The surface this nanobody covers on its target, a LysR family transcriptional regulator from Pseudomonas, is mostly helical, with hydrophobic side chains set among polar ones. Every structure and outcome here is a computed prediction, not a laboratory measurement.

Target sequence: MLVFVVVYHERGVSKAAKKLGLGQPAVSNTLAKLRVRFSDPLFLRPGFRPTPKASQIAVVMPMLVQVQMAFGAIEKL

Starting nanobody: QVQLQESGGGLVQTGGSLRLSCKASGRLSDIDQVAWSRQAPGKQREFVASIIVVIGVTYYSGSVKGRFTVSRDNAKETVYLQMNDLKPEDSAVYYCAAAKYIDDFDPEAYEIYWGRGTQVTVSS

Predicted starting complex, target first:
């Protein structure tokens, strides 16, 4: 999920690949699989603009970890 | 295993400032998010602030927004929490935690490493 979050904030595959230390094909392949998983294009042309679903995912993903850090003593059921 | 060590806690007067440090035993580049939380006696632990390490994007709880700032220093393998305009209700044990996502496709697939905590006491 880090790949998605970085692509979202960098607004591009090339910039995200540089930040992550990955090849552009690795980033593009991950996005292609995520599009299938979420049944959503995630980013639109022109401008690599995020869809409403991509924006929702980008908010929720960091929050899941933040919630777990706040309730770290609670065992999963 | 990554170990985290908080420092910089102490006693400060209302309106004062402190800077907490969270130093990782490994490299920050191997960590995806660092978060600060706090727990006051008799209360639940609550989220304070976090940073996505690789891109420097930050998140804050409403109670600290505008007063606290999280930052990183990759050369020192350290994340900081700058706390300004401190209030008695900010008194708590402050914890840092580090998270690493272990799957590109599962948002619930992550590992978390916790620090031991540092006490902050704000006197009136």
């Amino acid at each position: 999920m880090l790949v998605f979050v970085v692509v979202y904030h960098e607004r591009g595959v090339s910039k995200a690949a540089k930040k992550l230390g990955l090849g552009q094909p690795a980033v593009s392949n991950t996005l292609a699989k995520l599009r299938v998983r979420f049944s959503d294009p995630l980013f639109l042309r022109p401008g690599f603009r995020p869809t409403p679903k991509a924006s929702q995912i980008a908010v929720v993903m960091p929050m899941l970890v933040q919630v777990q850090m706040a309730f770290g003593a609670i065992e999963k059921l | 295993q990554v170990q985290l060590q908080e420092s910089g806690g102490g006693l400060v007067q209302t309106g004062g400032s402190l800077r907490l440090s969270c130093k990782a035993s490994g490299r920050l580049s191997d960590i995806d998010q660092v978060a600060w939380s706090r727990q006051a006696p008799g209360k639940q632990r609550e989220f304070v602030a976090s940073i996505i390490v690789v891109i420097g994007v930050t998140y804050y709880s409403g109670s600290v927004k505008g007063r606290f700032t999280v930052s990183r220093d990759n050369a020192k393998e350290t994340v900081y929490l700058q706390m300004n305009d401190l209030k008695p209700e900010d008194s708590a044990v402050y914890y840092c935690a580090a998270a690493k996502y272990i799957d590109d496709f599962d948002p619930e697939a992550y590992e978390i490493y916790w620090g031991r905590g540092t006490q902050v006491t704000v006197s009136s």

Numbering runs sequentially along each chain, without an antibody scheme. Replacements are always in the binder, and each variant is built on and compared with the current lead, initially the starting nanobody.

Problem: Classify V57P and Y59R in CDR2, with I112R in CDR3, by predicted binding: stronger, weaker or unchanged.

Solution: Weaker. Val57 lay against target His9, Tyr59 against Pro62, and Ile112 against Gln68 and Met69. The variant cannot be placed reliably, perhaps because proline and the added charges disrupt this packing. The lead stays.

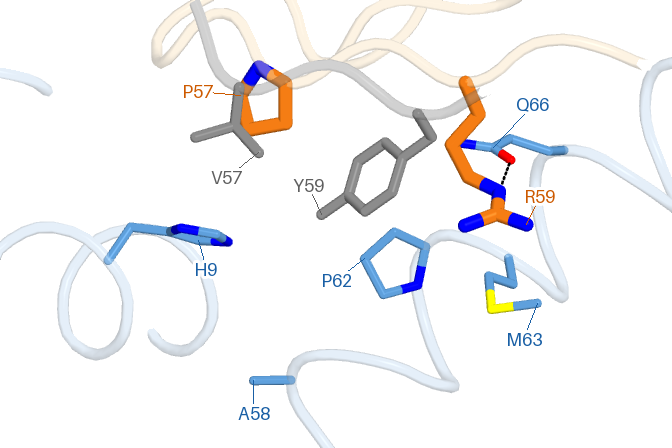
Y59R and V57P near target His9, Pro62 and Gln66, with old side chains gray, new ones orange and target residues blue. Dashes in these pictures mark polar contacts in a single prediction; the text goes by what most predictions agree on, which may be fewer bonds.

Problem: Is predicted binding worse or better with A99I and F105Y in CDR3?

Solution: Better. Ala99 only grazed target Val65 and Met69, whereas the larger Ile99 packs against Val65, a possible source of the gain. Tyr105 keeps phenylalanine's contacts with target Thr30, Lys33, Leu34 and Arg37. Both replacements carry forward.

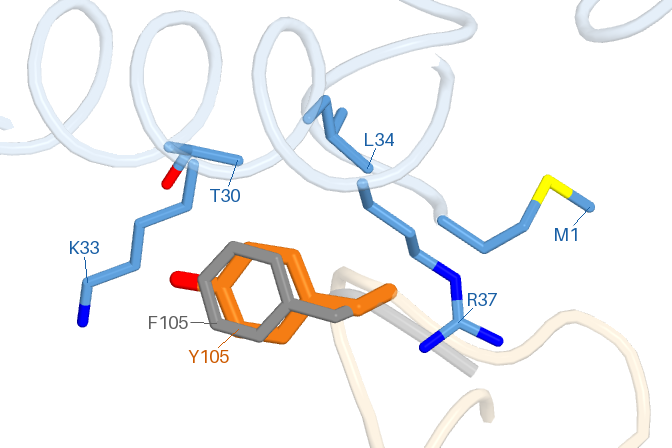
F105Y beside target Thr30, Lys33, Leu34 and Arg37.

Problem: Are D32M in CDR1 and P107W in CDR3 neutral for predicted binding?

Solution: No, they are detrimental. Met32, like aspartate, touches only target Leu2. Pro107 met target Met1 and Met61; tryptophan keeps Met1 and reaches Phe38, Ile57, Val60 and Leu64. The binder shifts and its Tyr59 loses hydrogen bonds, so the bulk may cost more than it adds. Neither is kept.

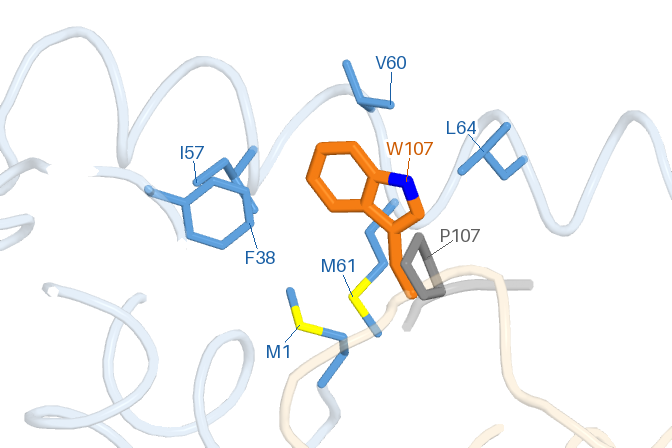
P107W among target Met1, Phe38, Ile57, Val60, Met61 and Leu64.

Problem: Do D32F and the reversion I99A make a predicted stronger binder, a weaker one, or no change?

Solution: A much stronger one. Where Asp32 touched only target Leu2, Phe32 also reaches Val5, Met61, Pro62 and Val65, a hydrophobic patch that plausibly suits a ring better than a charge. The binder repositions, and residue 99 trades target Val65 for Met69. Both enter the current lead.

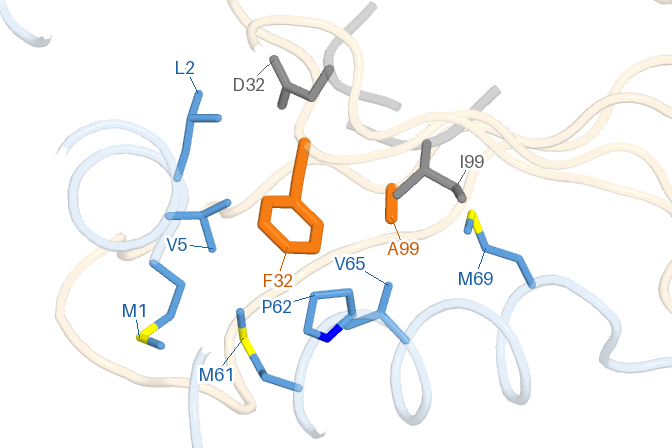
D32F and I99A with target Leu2, Val5, Met61, Pro62, Val65 and Met69.

Problem: Do I55V in CDR2 and Y101I in CDR3 worsen or improve modelled binding?

Solution: They worsen it. Val55 retains isoleucine's contacts with target Val6 and His9, but Ile101 touches Leu2 instead of tyrosine's Met1 and Met61. The shorter side chains may fill the interface less well, and both are dropped.

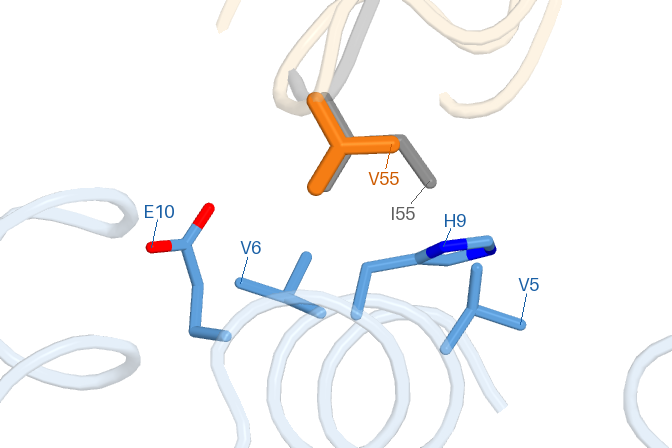
I55V beside target Val6 and His9.

Problem: Is A99S with Y105P, both in CDR3, expected to be a neutral change?

Solution: No, it is highly detrimental. Ala99 rested on target Met69, which polar serine only brushes. Tyr105 lay along target Thr30 and Lys33, while proline makes no lasting contact and may distort the loop. The lead stands.

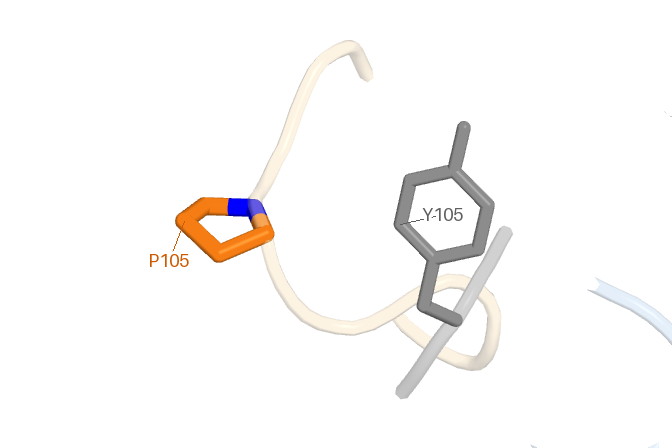
Y105P, with the old binder overlaid on the new pose and no target residue close enough to draw.

Problem: Sort R27Y with F32I, both in CDR1, as a predicted gain, loss or no change.

Solution: A large loss. Arg27 skimmed target Leu20, and tyrosine finds no stable partner. Ile32 keeps only target Leu2 from phenylalanine's patch, suggesting that hydrophobicity without the ring's shape is insufficient. Neither carries forward.

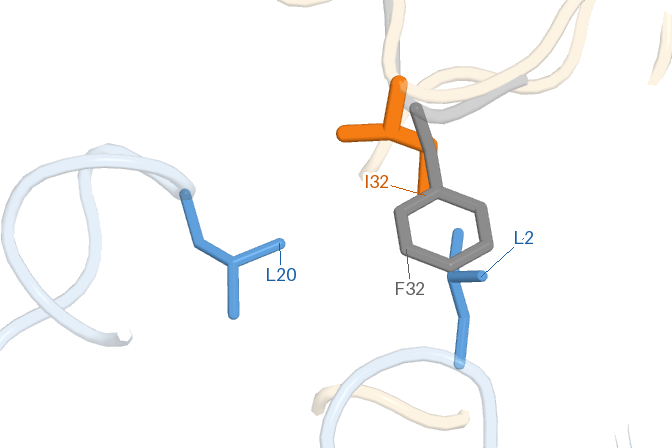
F32I near target Leu2 and Leu20, with the old binder overlaid on the new pose.

Problem: Is computed binding worse or better with I55Q in CDR2 plus A97M and A98I in CDR3?

Solution: Much worse, with no dependable binding arrangement. Ile55 covered target Val6 and His9, while Ala97 touched Met69 and Ala98 grazed it. Added polarity at 55 or crowding near target Met69 could be responsible. The lead is retained.

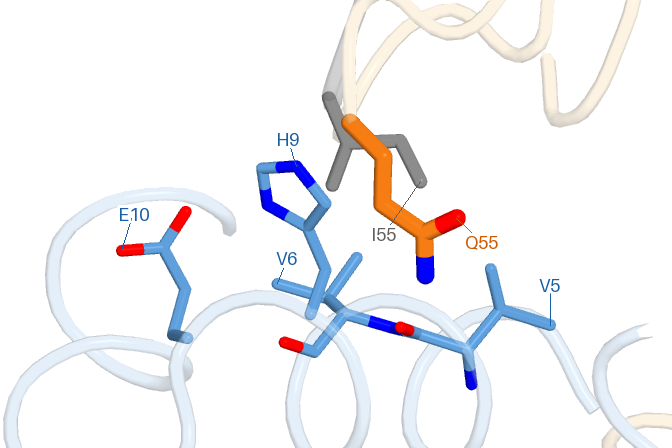
I55Q near target Val6 and His9, with the variant overlaid on the earlier pose.

Problem: Are A97T and I112N in CDR3 neutral in the prediction?

Solution: No, they are very harmful. Ala97 and Ile112 both met target Met69, and Ile112 also met Gln68. Their replacements reach only Ala73, threonine faintly. Polar groups probably suit the methionine poorly, and both are discarded.

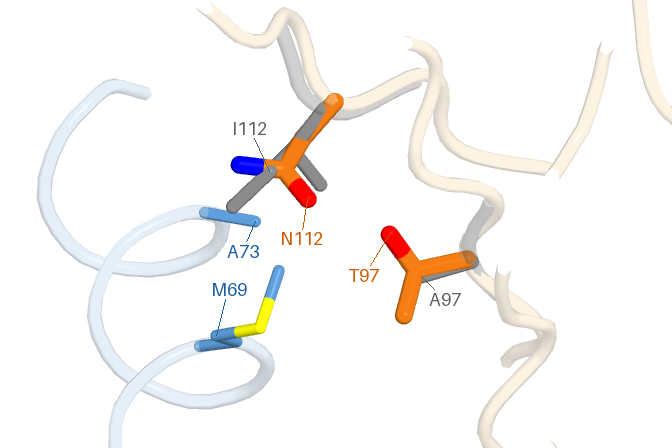
I112N and A97T near target Met69 and Ala73, with the old binder overlaid on the new pose.

Problem: Classify D30S in CDR1, with D106M and A109S in CDR3, by predicted binding: stronger, weaker or unchanged.

Solution: Stronger. Residue 30 still grazes target Leu2, and 109 still has no consistent partner. Met106 gives up aspartate's salt bridge to target Arg37 and only brushes that residue and Met1. These contacts do not explain the gain. All three join the current lead.

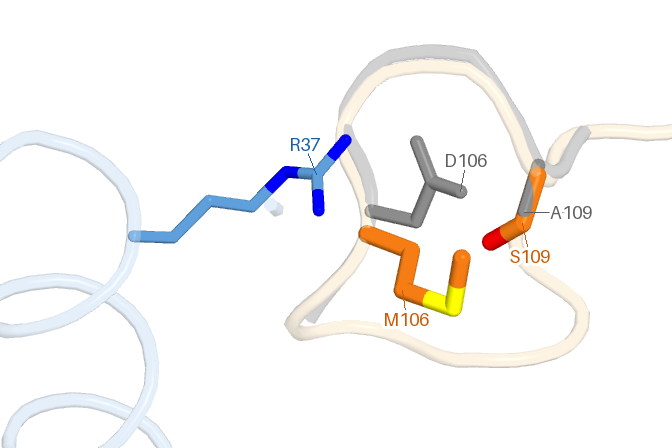
D106M and A109S with target Arg37.

Problem: Is predicted binding worse or better with S29G in CDR1 and D104E in CDR3?

Solution: Far worse. Asp104 hydrogen-bonded to the backbone of target Met1, Leu2 and Val3; glutamate merely skims Leu22 and Ala26. Gly29 loses serine's faint contacts, and the binder shifts. Glutamate has the same charge but may be too long for that backbone site. The lead holds.

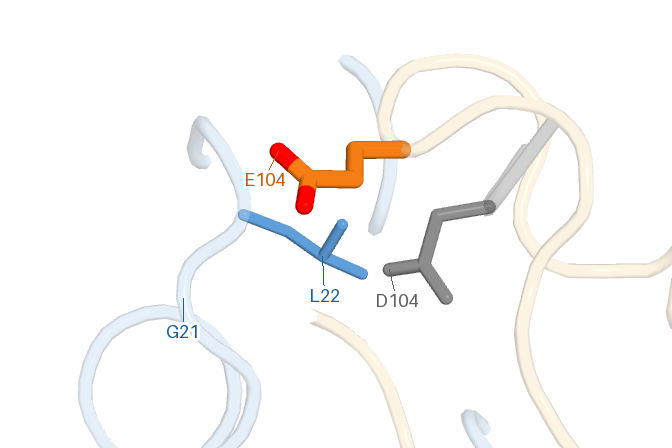
D104E near target Gly21 and Leu22, with the old binder overlaid on the new pose.

Problem: Are S29F in CDR1 and P107N in CDR3 neutral for modelled binding?

Solution: No, they are strongly detrimental. Ser29 brushed target Leu2, Lys19 and Leu20, and Pro107 sat against Met1, Arg37 and Phe38. Neither replacement holds a contact, perhaps partly because the loop loses proline's rigidity. Both are dropped.

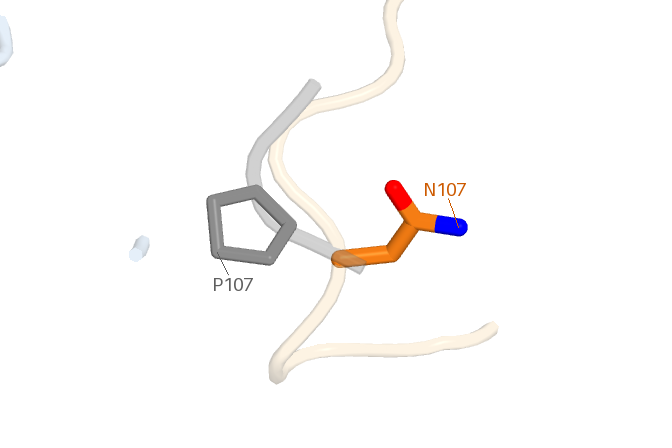
P107N, with the old binder overlaid on the new pose and no target residue close enough to draw.

Problem: Do I31W and F32M in CDR1 give a predicted stronger binder, a weaker one, or no change?

Solution: A much weaker one. Trp31 loses isoleucine's light touch on target Leu2. Met32 keeps Leu2 but loses Met1, Val5, Pro62 and Val65, again suggesting that this patch prefers a ring. The lead is unchanged.

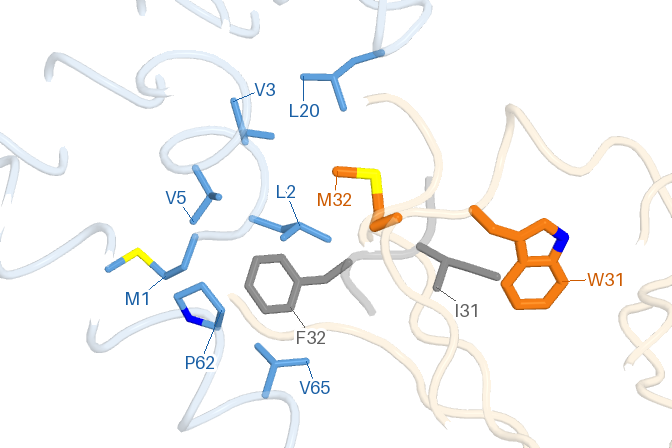
F32M and I31W with target Met1, Leu2, Val5, Pro62 and Val65.

Problem: Do S50P in CDR2 and Y110G in CDR3 worsen or improve expected binding?

Solution: They worsen it greatly, leaving no trustworthy placement. Ser50 hydrogen-bonded to target Gln66, and Tyr110 covered Val65 and Gln68. Proline lacks the hydroxyl and glycine lacks a side chain, so either could matter. Neither is kept.

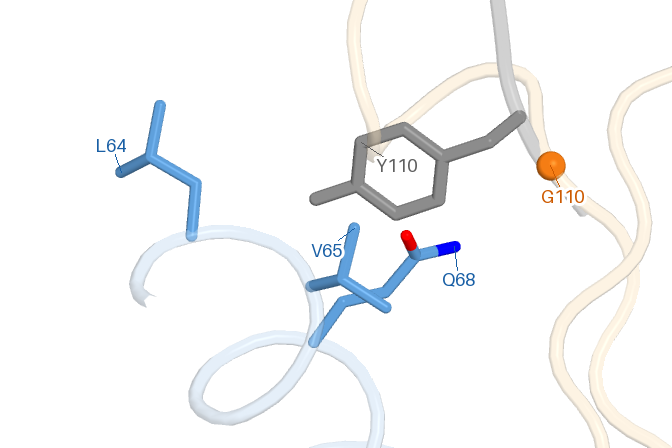
Y110G beside target Leu64, Val65 and Gln68.

Problem: Are A99F and Y110M in CDR3 neutral for predicted binding?

Solution: No, they are detrimental. Phe99 extends alanine's contact with target Met69 to Val65 and Gln68, while Met110 loses tyrosine's hold on those two. Binder Gln33 also loses its hydrogen bond to target Gln66. The new ring may displace its neighbors, and the lead stays.

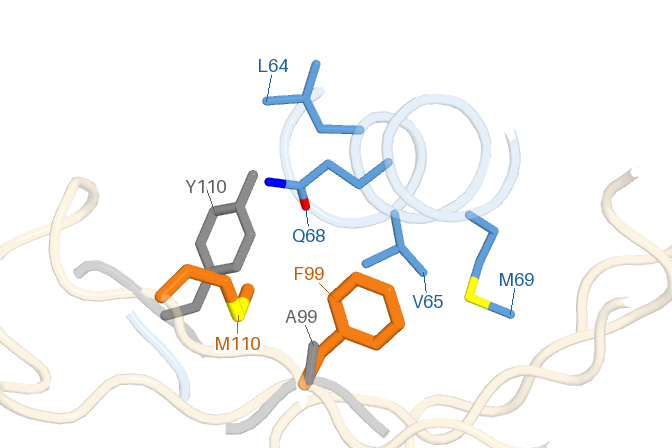
A99F and Y110M with target Val65, Gln68 and Met69.

Problem: Sort I31V in CDR1 with Y110F in CDR3 as a predicted gain, loss or no change.

Solution: Essentially no change. Val31 grazes target Leu2 as isoleucine did, and Phe110 preserves the packing on Val65 and Gln68, so tyrosine's hydroxyl seems dispensable. The current lead remains.

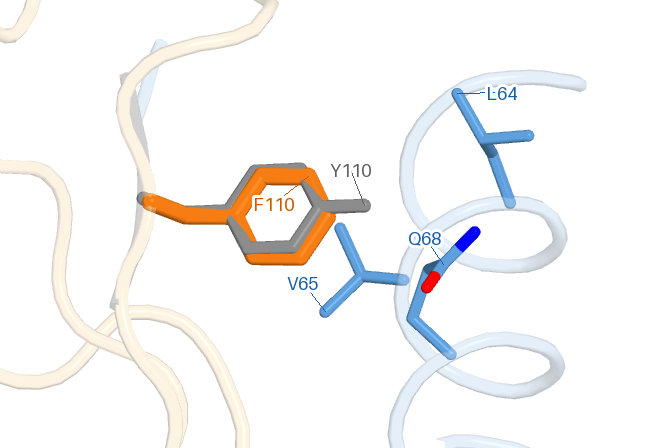
Y110F beside target Leu64, Val65 and Gln68.

Problem: Is predicted binding worse or better with I52M in CDR2 and Y110R in CDR3?

Solution: Better. Met52 keeps isoleucine's contacts with target Val5 and Pro62. Arg110 still packs on target Val65 and now hydrogen-bonds to Gln68, plausibly because its long stem and polar tip suit this mixed surface. Both carry forward.

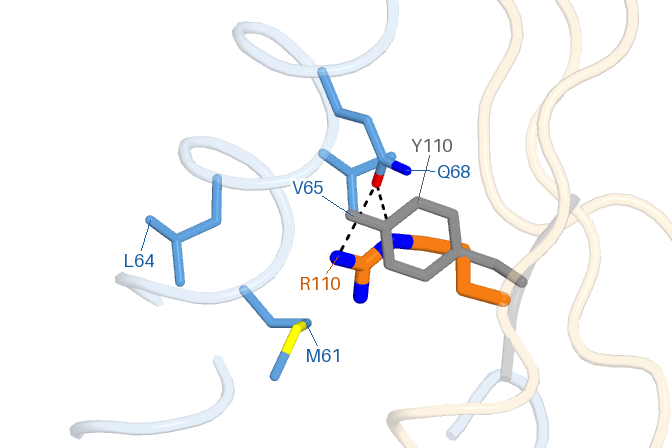
Y110R with target Met61, Leu64, Val65 and Gln68.

This last variant is the best overall, confidently modelled and predicted to bind far better than the start. It carries D30S, D32F, I52M, F105Y, D106M, A109S and Y110R.

Final nanobody: QVQLQESGGGLVQTGGSLRLSCKASGRLSSIFQVAWSRQAPGKQREFVASIMVVIGVTYYSGSVKGRFTVSRDNAKETVYLQMNDLKPEDSAVYYCAAAKYIDDYMPESREIYWGRGTQVTVSS

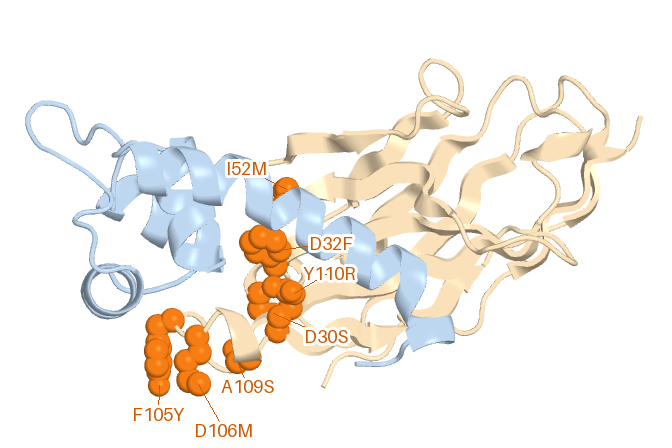
The final complex, with the target pale blue, the binder pale orange and side chains that differ from the start as orange spheres.

Because replacements came in groups, individual credit remains an inference. The predictions favor an aromatic ring at binder position 32, over the patch around target Leu2, Val5, Pro62 and Val65, and a short aspartate at 104 against the target's N-terminal backbone. They also favor nonpolar side chains at 52 and 55 on target Val5, Val6 and His9, and Ala97 and Ile112 on target Met69. Binder Gln33 and Ser50 supply hydrogen bonds to target Gln66, while an aromatic at 105 and proline at 107 meet the stretch around target Lys33 and Arg37. Position 110 accepts a ring or arginine against target Val65 and Gln68.

The predictions disfavor variants that remove the ring at 32, lengthen 104, replace Pro107, put polar groups against target Met69, or introduce proline or glycine at contact positions.